Engineer: The target is the DUF2513 domain-containing protein from Haematobacter missouriensis, possibly one domain of it.

Target sequence: MKERRCEAWTCCDSLALPPSLVSRLRWSETMKKDDECFRQLMFELEAGEDWVHYISLDEGDYASEKRYYHALMLADAGALEVSGKHSDHFRIRDQGYTLLAVMRDANAWGKVKAGAKAAGGYGARALLAAAEAYAVARVKQHLGLPLS

Starting binder: VHAYAPPPSRKKNASGNYEITVYLADEDKNGRIADTREFKVTYDVKTKKATITEEGDPYSGGGYSSFKPSDKELRELAAKKAKRLIERNFLR

Predicted complex (target, then binder):
Amino acid sequence: MKERRCEAWTCCDSLALPPSLVSRLRWSETMKKDDECFRQLMFELEAGEDWVHYISLDEGDYASEKRYYHALMLADAGALEVSGKHSDHFRIRDQGYTLLAVMRDANAWGKVKAGAKAAGGYGARALLAAAEAYAVARVKQHLGLPLS
Amino acid sequence: VHAYAPPPSRKKNASGNYEITVYLADEDKNGRIADTREFKVTYDVKTKKATITEEGDPYSGGGYSSFKPSDKELRELAAKKAKRLIERNFLR
């Protein structure tokens, strides 16, 4: 089956679509946004020693695809910076650290998830917005300011 | 200057040694990823030494600093990073 060079239109890559189209179809059809995947990914990046993190897309490996596309969702929302020729170098931005502060506290994280869902939002952008709002409210409470 | 690398490959070359790419990235004035420089590093399993086998273009920075690491210092940082990654991931 494998093993020798195959023509691109006849090989095991014979699902026969351009890689970008295959990735887009798979992402749009099968990839579910997963709040705990966002949380665990952010914890892994924070725990790593490096300032920049490499996250590769291994096509055909669901765990790799899920991890990579959740990193892209976080970057699109503004929690991560993405760079590199293949969009696979990631750095935590300041807003990402705001999100992490919420994620570390299970009570705060639960409230932020519920707030994002109640506002009708899903995904990284809604979670980040809710985390920012939560952080502002905590600052106001600490300073004795009105919460409104 | 910050060193980082892709997850290292378990595959060894024909000599039985590991090959890994290490990047060195500068940080710009806004704290974002600036110019990166790529190093190809070979880790010799027998001697436990990492040696640069290929280099990207020399770092040039933003042009305003009168101080920058020498090429020797950059090579040493890349080799050190490669050695640590290979040993942590495959030799522990």

Analyst: Every effect discussed here rests on how a structure prediction model rates the interface, so structures and outcomes alike are computed, not measured.

Engineer: Trial 1 makes three swaps in the binder: Y4L in strand 1, P6V in the loop after it, and K81R in the helix. What happens to predicted binding if we go with them?

Analyst: It gets much weaker, by the model's estimate, and the starting design remains the incumbent. There, the binder's Tyr4 lies against the target's Asp50, Val52 and His89 and hydrogen-bonds to His89. Pro6 rests on the target's Tyr54, and Lys81 forms a salt bridge with its Asp50. The variant's pose is too uncertain to read new contacts. Leucine has neither tyrosine's ring nor its hydroxyl, which may matter, but three swaps came together and none can be blamed alone.

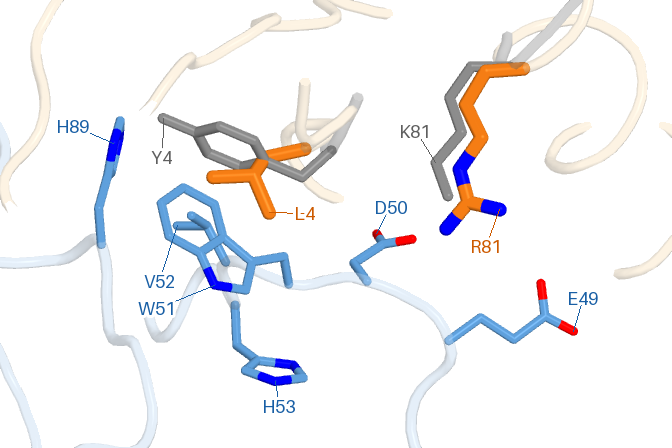
Close-up of Y4L and K81R laid onto the earlier design's pose, old side chains gray, new ones orange, and target residues blue, including Asp50, Val52 and His89. Each close-up shows one of several predicted models, with close polar atoms joined by dashes; only those that persist from model to model count as bonds in the text.

Engineer: Trial 2 is a single swap, G31R, in the loop between strands 2 and 3. Characterise its predicted effect on binding to the target.

Analyst: Unfavourable: predicted binding suffers, and the incumbent stays. Gly31 uses its backbone to hydrogen-bond to the target's Arg91. The arginine variant has no dependable pose, so the fate of that bond is unknown. A plausible reason is that a long, positively charged side chain is unwelcome so near another arginine.

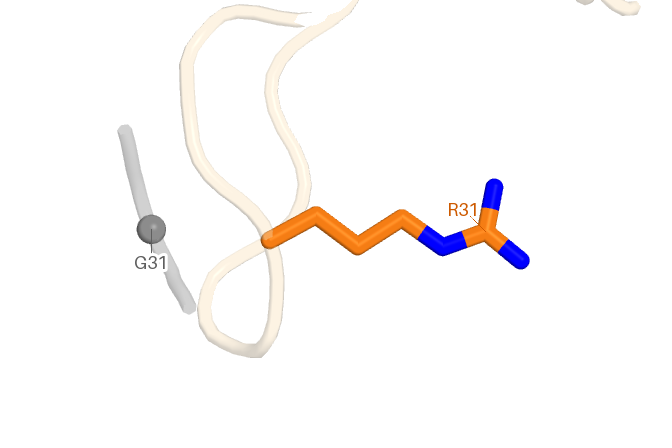
Close-up of G31R laid onto the earlier design's pose, with no target residue close enough to be drawn.

Engineer: Trial 3 combines Y4L with P7K, in the loop beside Pro6, and E27D in strand 2. Do these swaps confer improved predicted recognition of the target?

Analyst: No, predicted recognition worsens sharply, and the incumbent is unchanged. Before the swaps, Tyr4 makes the contacts already described, Pro7 sits on the target's Tyr54, and Glu27 lies against its Trp51. Afterwards the model settles on no reliable arrangement. Lysine puts a charge where proline offered a compact nonpolar surface, and aspartate is shorter than glutamate, but the trial can't separate these effects from the loss of Tyr4.

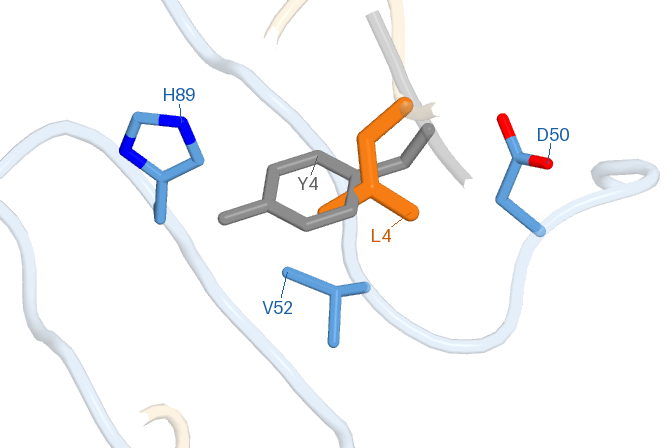
Close-up of Y4L with the target's Asp50, Val52 and His89.

Engineer: Trial 4 is R32K, in the same loop as Gly31. What happens to predicted binding if we go with it?

Analyst: Nothing really; it's roughly unchanged in the model, and the incumbent carries on. Arg32 lies against the target's Glu81, with the like-charged Arg93 nearby. Lys32 still contacts Glu81. Both side chains are positive, which probably suits the acidic Glu81 equally well.

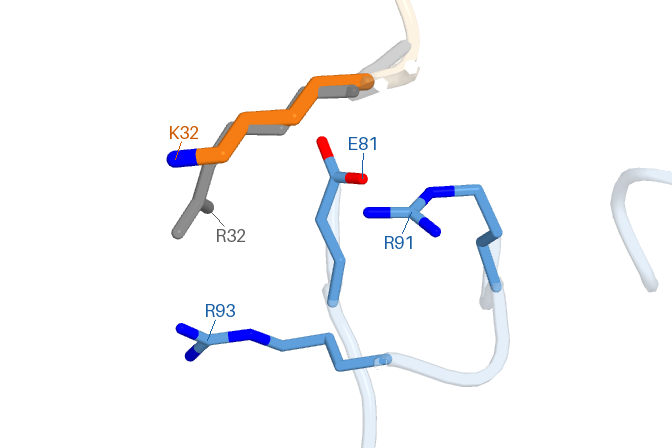
Close-up of R32K with the target's Glu81, Arg91 and Arg93.

Engineer: Trial 5 pairs Y23H in strand 2 with I33M in the loop. Characterise the predicted effect on binding.

Analyst: Unfavourable: predicted binding suffers, so neither swap is kept. Tyr23 sits against the target's His89. Ile33 covers the target's Trp51, Val52, Glu81 and Arg91, and its backbone hydrogen-bonds to Glu81. With the variant's pose unsettled, we can't see which contacts survive. Histidine is smaller and more polar than tyrosine, a possible drawback, yet methionine is still hydrophobic, so the contacts don't say which swap costs more.

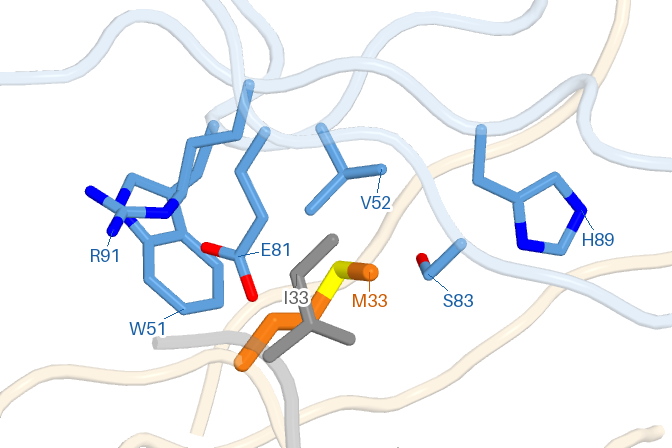
Close-up of I33M with target residues including Trp51, Val52, Glu81 and Arg91.

Engineer: Trial 6 tests Y4R alone. Does it confer improved predicted recognition of the target?

Analyst: No, predicted recognition worsens by a large margin, and the incumbent stands. This isolates position 4: losing Tyr4 is enough to undo the modelled interface. No trustworthy pose shows what Arg4 would touch. Arginine can hydrogen-bond, but it brings a charge and no aromatic ring, so the ring is probably part of what this site rewards.

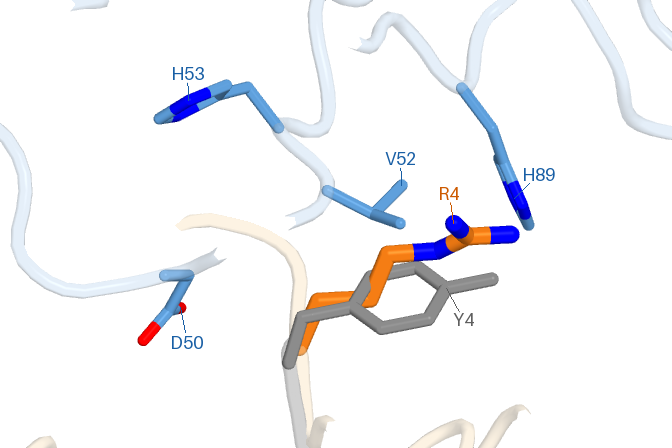
Close-up of Y4R laid onto the earlier design's pose, with the target's Asp50, Val52, His53 and His89.

Engineer: Trial 7 joins Y4L and K81R with I33D. What happens to predicted binding?

Analyst: It gets far weaker in the model, and the incumbent remains. Tyr4 and Lys81 lose their established roles, and Ile33's hydrophobic side chain becomes a short, charged one. Aspartate would also bring negative charge close to the target's Glu81, a likely penalty. Still, Y4L is present again, so the damage can't be assigned to I33D, and the pose is too doubtful to help.

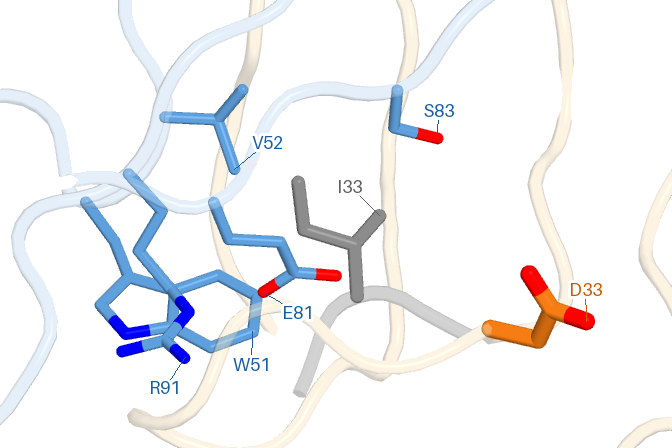
Close-up of I33D laid onto the earlier design's pose, with target residues including Trp51, Val52, Glu81 and Arg91.

Engineer: Trial 8 makes A3K in strand 1 and A25G in strand 2. Characterise the predicted effect on binding.

Analyst: Unfavourable: predicted binding suffers badly, and both swaps are dropped. The two alanines make only slight contacts, Ala3 with the target's Asp50 and Ala25 with its Trp51. Those contacts don't explain so large a loss. Lysine's charge should even suit Asp50, and the variant has no clear pose to show what goes wrong.

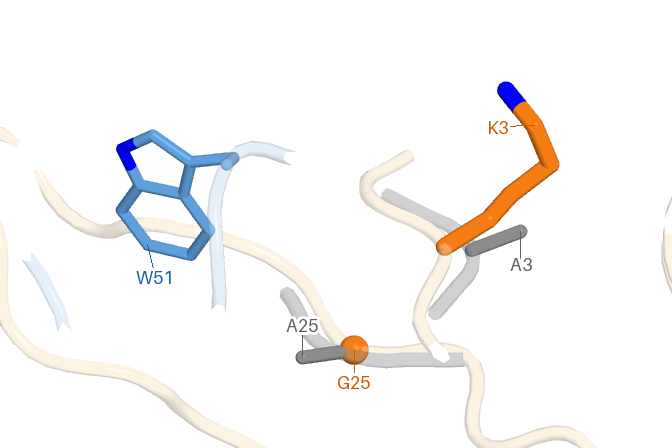
Close-up of A3K and A25G laid onto the earlier design's pose, with the target's Trp51.

Engineer: Trial 9 makes Y23F and D26K, both in strand 2. Do they confer improved predicted recognition of the target?

Analyst: Yes, predicted recognition improves, and this design becomes the incumbent. Phe23 keeps Tyr23's contact with the target's His89 and adds Tyr54. Position 26 only grazes Trp51 before and after. The backbone of the binder's Ala5 also gains a hydrogen bond to Asp50. Phenylalanine's less polar ring may suit this aromatic patch, though the pair arrived together.

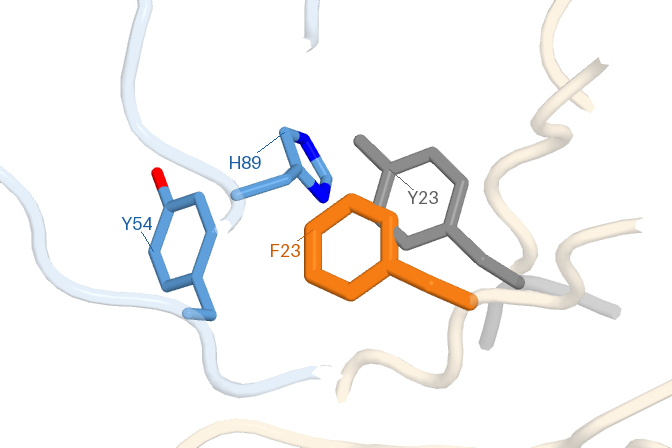
Close-up of Y23F with the target's Tyr54 and His89.

Engineer: Trial 10 starts from that incumbent and makes F23D and G31Y. What happens to predicted binding?

Analyst: It gets much weaker by the model's reckoning, and the incumbent holds. Phe23 had rested on the target's Tyr54 and His89, while Gly31's backbone was bonded to Arg91. No firm pose replaces them. Aspartate offers no ring and adds a charge, a poor likely match for that patch, but G31Y may contribute too.

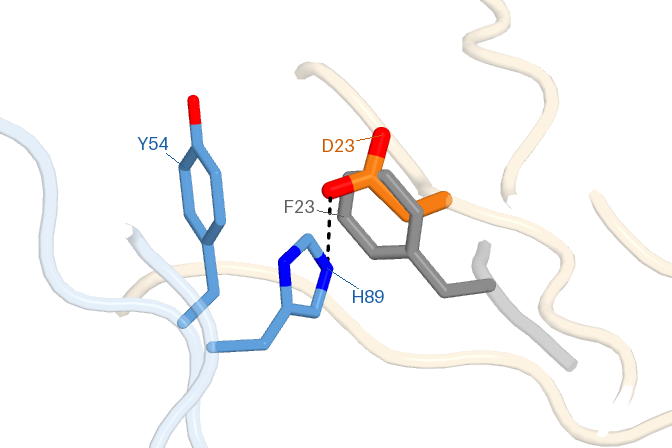
Close-up of F23D with the target's Tyr54 and His89.

Engineer: Trial 11 is Y59E, in a long loop ahead of the helix. Characterise its predicted effect on binding.

Analyst: Unfavourable: predicted binding suffers heavily, and Tyr59 stays. It covers the target's Gly84 and Lys85. Glutamate's negative charge might be expected to suit Lys85, so the lost aromatic surface probably matters more. The variant's own contacts can't be read with confidence.

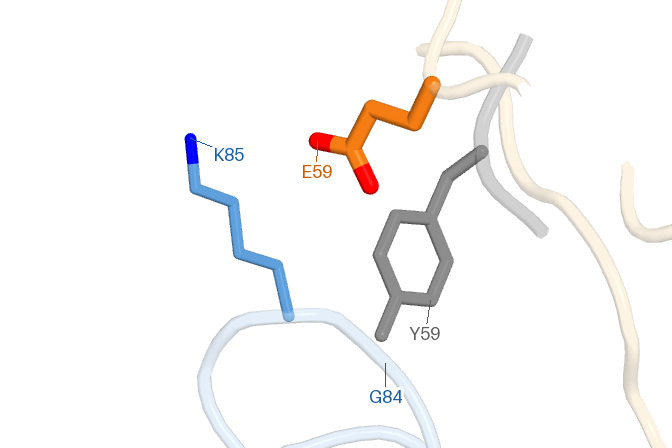
Close-up of Y59E with the target's Gly84 and Lys85.

Engineer: Trial 12 pairs F23V with R32H. Do they confer improved predicted recognition?

Analyst: No, predicted recognition worsens greatly, and the incumbent is retained. Val23 only grazes the target's Tyr54 and loses His89, while His32 still contacts Glu81. Tyr4 gains Tyr54, but Ile33 loses Ser83, and Tyr59 loses both Gly84 and Lys85. Valine's smaller, ringless side chain probably covers the patch less well, though R32H may share the blame.

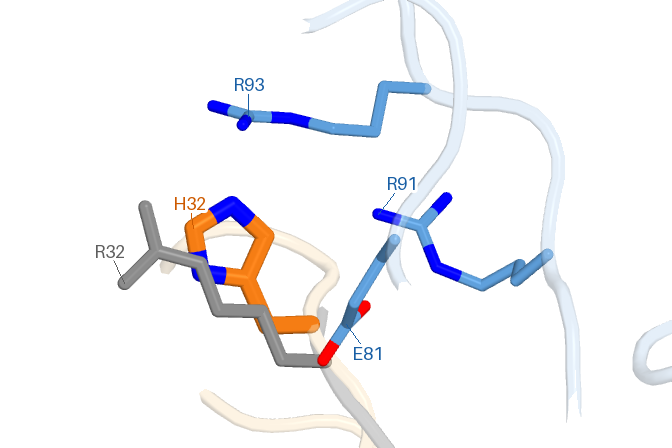
Close-up of R32H with the target's Glu81, Arg91 and Arg93.

Engineer: Trial 13 makes F23G, E27A and I33T. What happens to predicted binding?

Analyst: It gets weaker in the model, so none of the three is carried forward. Gly23 barely meets Tyr54, and Ala27 has only a light touch on Trp51. Thr33 keeps the backbone bond to Glu81 and the contact with Ser83, but loses Trp51, Val52 and Arg91. The whole pose shifts, bringing the binder's Tyr4 and Glu38 onto Tyr54. Those gains don't make up for the rest, probably because all three new side chains are smaller.

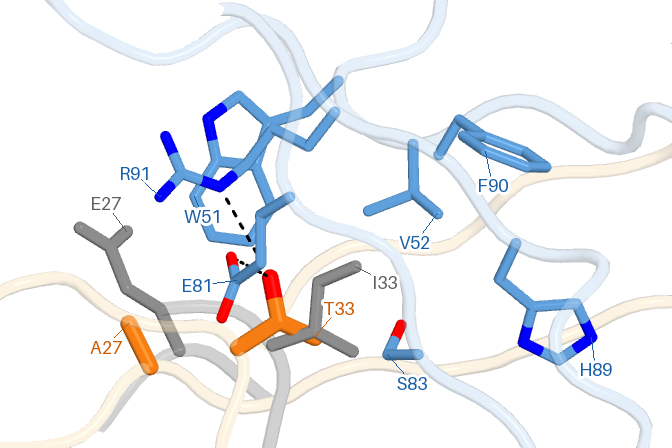
Close-up of I33T and E27A with target residues including Trp51, Val52, Glu81, Ser83 and Arg91.

Engineer: Trial 14 makes G61N and S65R in the long loop, plus N89R in the helix. Characterise the predicted effect on binding.

Analyst: Neutral: predicted binding is essentially unaltered, and the incumbent stays. Asn61 gains a hydrogen bond to the target's Ser83, where Gly61 had no steady contact. Positions 65 and 89 have none before or after. One added polar contact apparently counts for little here.

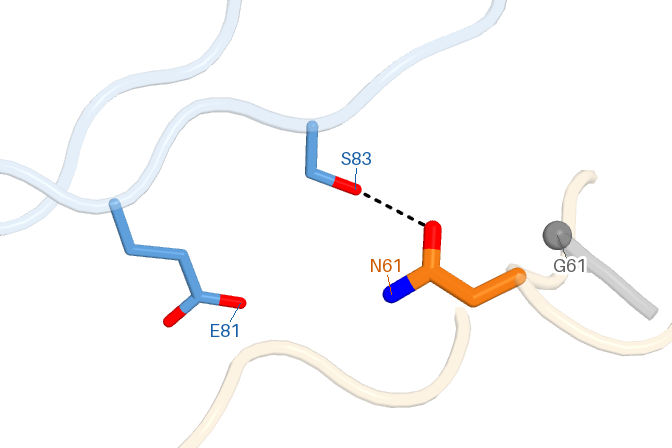
Close-up of G61N with the target's Glu81 and Ser83.

Engineer: Trial 15 is T36I alone, in strand 3. Does it confer improved predicted recognition?

Analyst: Yes, predicted recognition improves, and Ile36 joins the incumbent. Thr36 had no steady contact, whereas Ile36 reaches the target's Ser83 and His89. Its larger, more hydrophobic side chain probably buries more surface, and here the credit belongs to one swap.

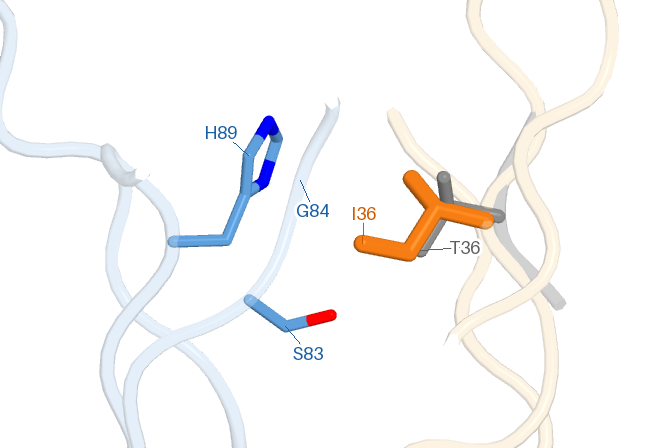
Close-up of T36I with the target's Ser83, Gly84 and His89.

Engineer: Trial 16 makes A3P, P6A and E27P. What happens to predicted binding?

Analyst: It improves in the model, and all three swaps are carried forward. Pro3 still only brushes Asp50, Ala6 still rests on Tyr54, and Pro27 still lies against Trp51. Tyr4 gains Tyr54, while the helix's Arg84 loses its salt bridge with Glu49. Replacing charged glutamate with nonpolar proline beside Trp51 may help, but the trial doesn't isolate it.

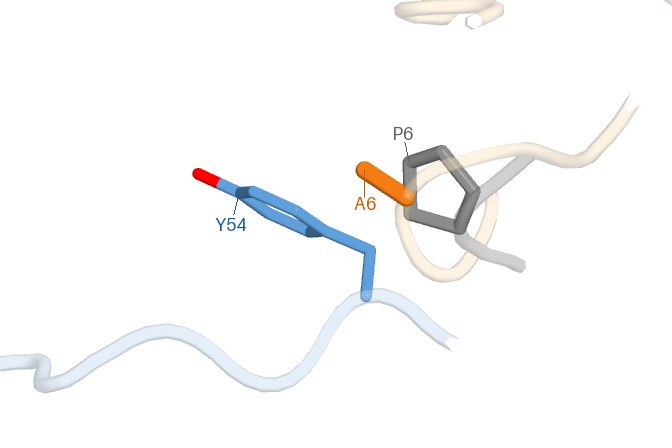
Close-up of P6A with the target's Tyr54.

Engineer: Trial 17 makes K26D, restoring the original residue, and D57E in the long loop. Characterise the predicted effect on binding.

Analyst: Neutral: predicted binding is about the same, so the incumbent keeps Lys26 and Asp57. Position 26 grazes Trp51 with either residue, and position 57 has no steady contact. This hints that Y23F, rather than D26K, carried most of trial 9's gain.

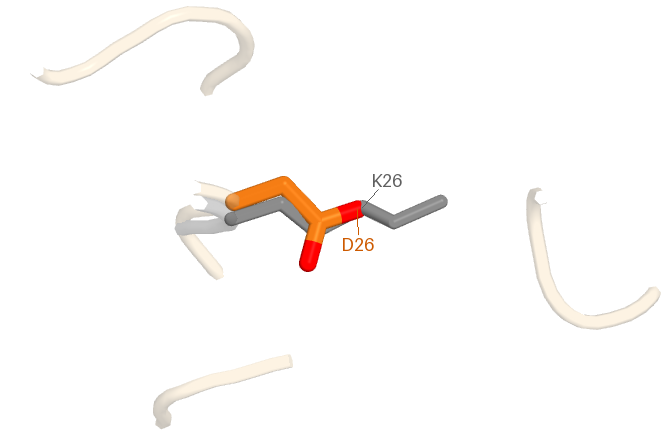
Close-up of K26D, with no target residue close enough to be drawn.

Engineer: Trial 18 is E19P, in strand 2. Does it confer improved predicted recognition?

Analyst: No; predicted recognition is unaffected, to within a small margin, and Glu19 stays. Neither residue has a steady contact with the target, which fits the flat result.

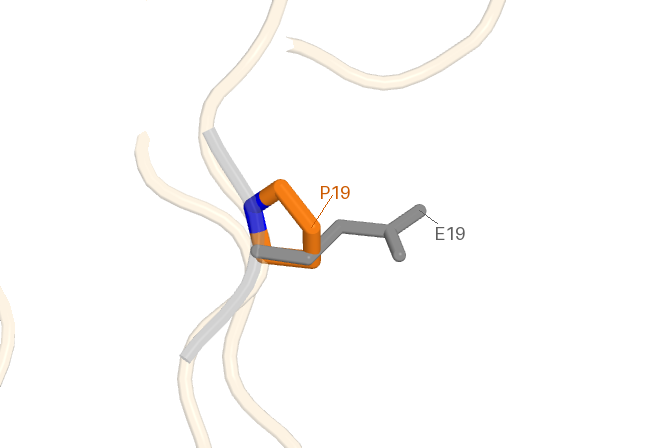
Close-up of E19P, with no target residue close enough to be drawn.

Engineer: Which design stands as the overall best?

Analyst: The incumbent from trial 16, which combines Y23F, D26K, T36I, A3P, P6A and E27P. It is predicted to be far better than the start, with a confident modelled interface, though whether it really binds is unknown.

Final binder: VHPYAAPPSRKKNASGNYEITVFLAKPDKNGRIADIREFKVTYDVKTKKATITEEGDPYSGGGYSSFKPSDKELRELAAKKAKRLIERNFLR

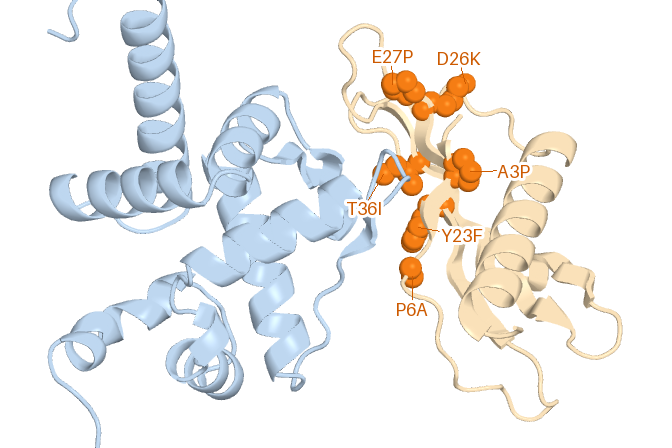
The whole final complex, with the target pale blue, the binder pale orange, and side chains that differ from the start shown as orange spheres.

Engineer: So what does this target want from a binder?

Analyst: The predictions favor an aromatic, mostly hydrophobic face with a few well-placed charges. Tyr4 is the clearest requirement: it meets the target's Asp50, Val52, His53, Tyr54 and His89, and replacing it always costs dearly, even alone. Position 23 favors phenylalanine against Tyr54 and His89; smaller or more polar replacements all appear in losing trials, though always with other swaps. Isoleucine at 36 helps by itself, and Tyr59 should keep its ring over Gly84 and Lys85.

Ile33 is worth keeping for its broad hydrophobic contact, although its replacements were never tested alone. Near Trp51, proline at 27 belongs to a winning combination. At 32, a positive side chain suits Glu81, with arginine and lysine about equal. Lys81 pairs with Asp50, but its own contribution was never isolated.

What to avoid is replacing Tyr4, putting a charge in place of Tyr59's ring, or adding a bulky side chain at Gly31, where arginine alone does harm. Swaps at positions without steady contacts, such as 19, 57 and 65, offer little by these predictions, unless, as at 36, the new side chain reaches the target.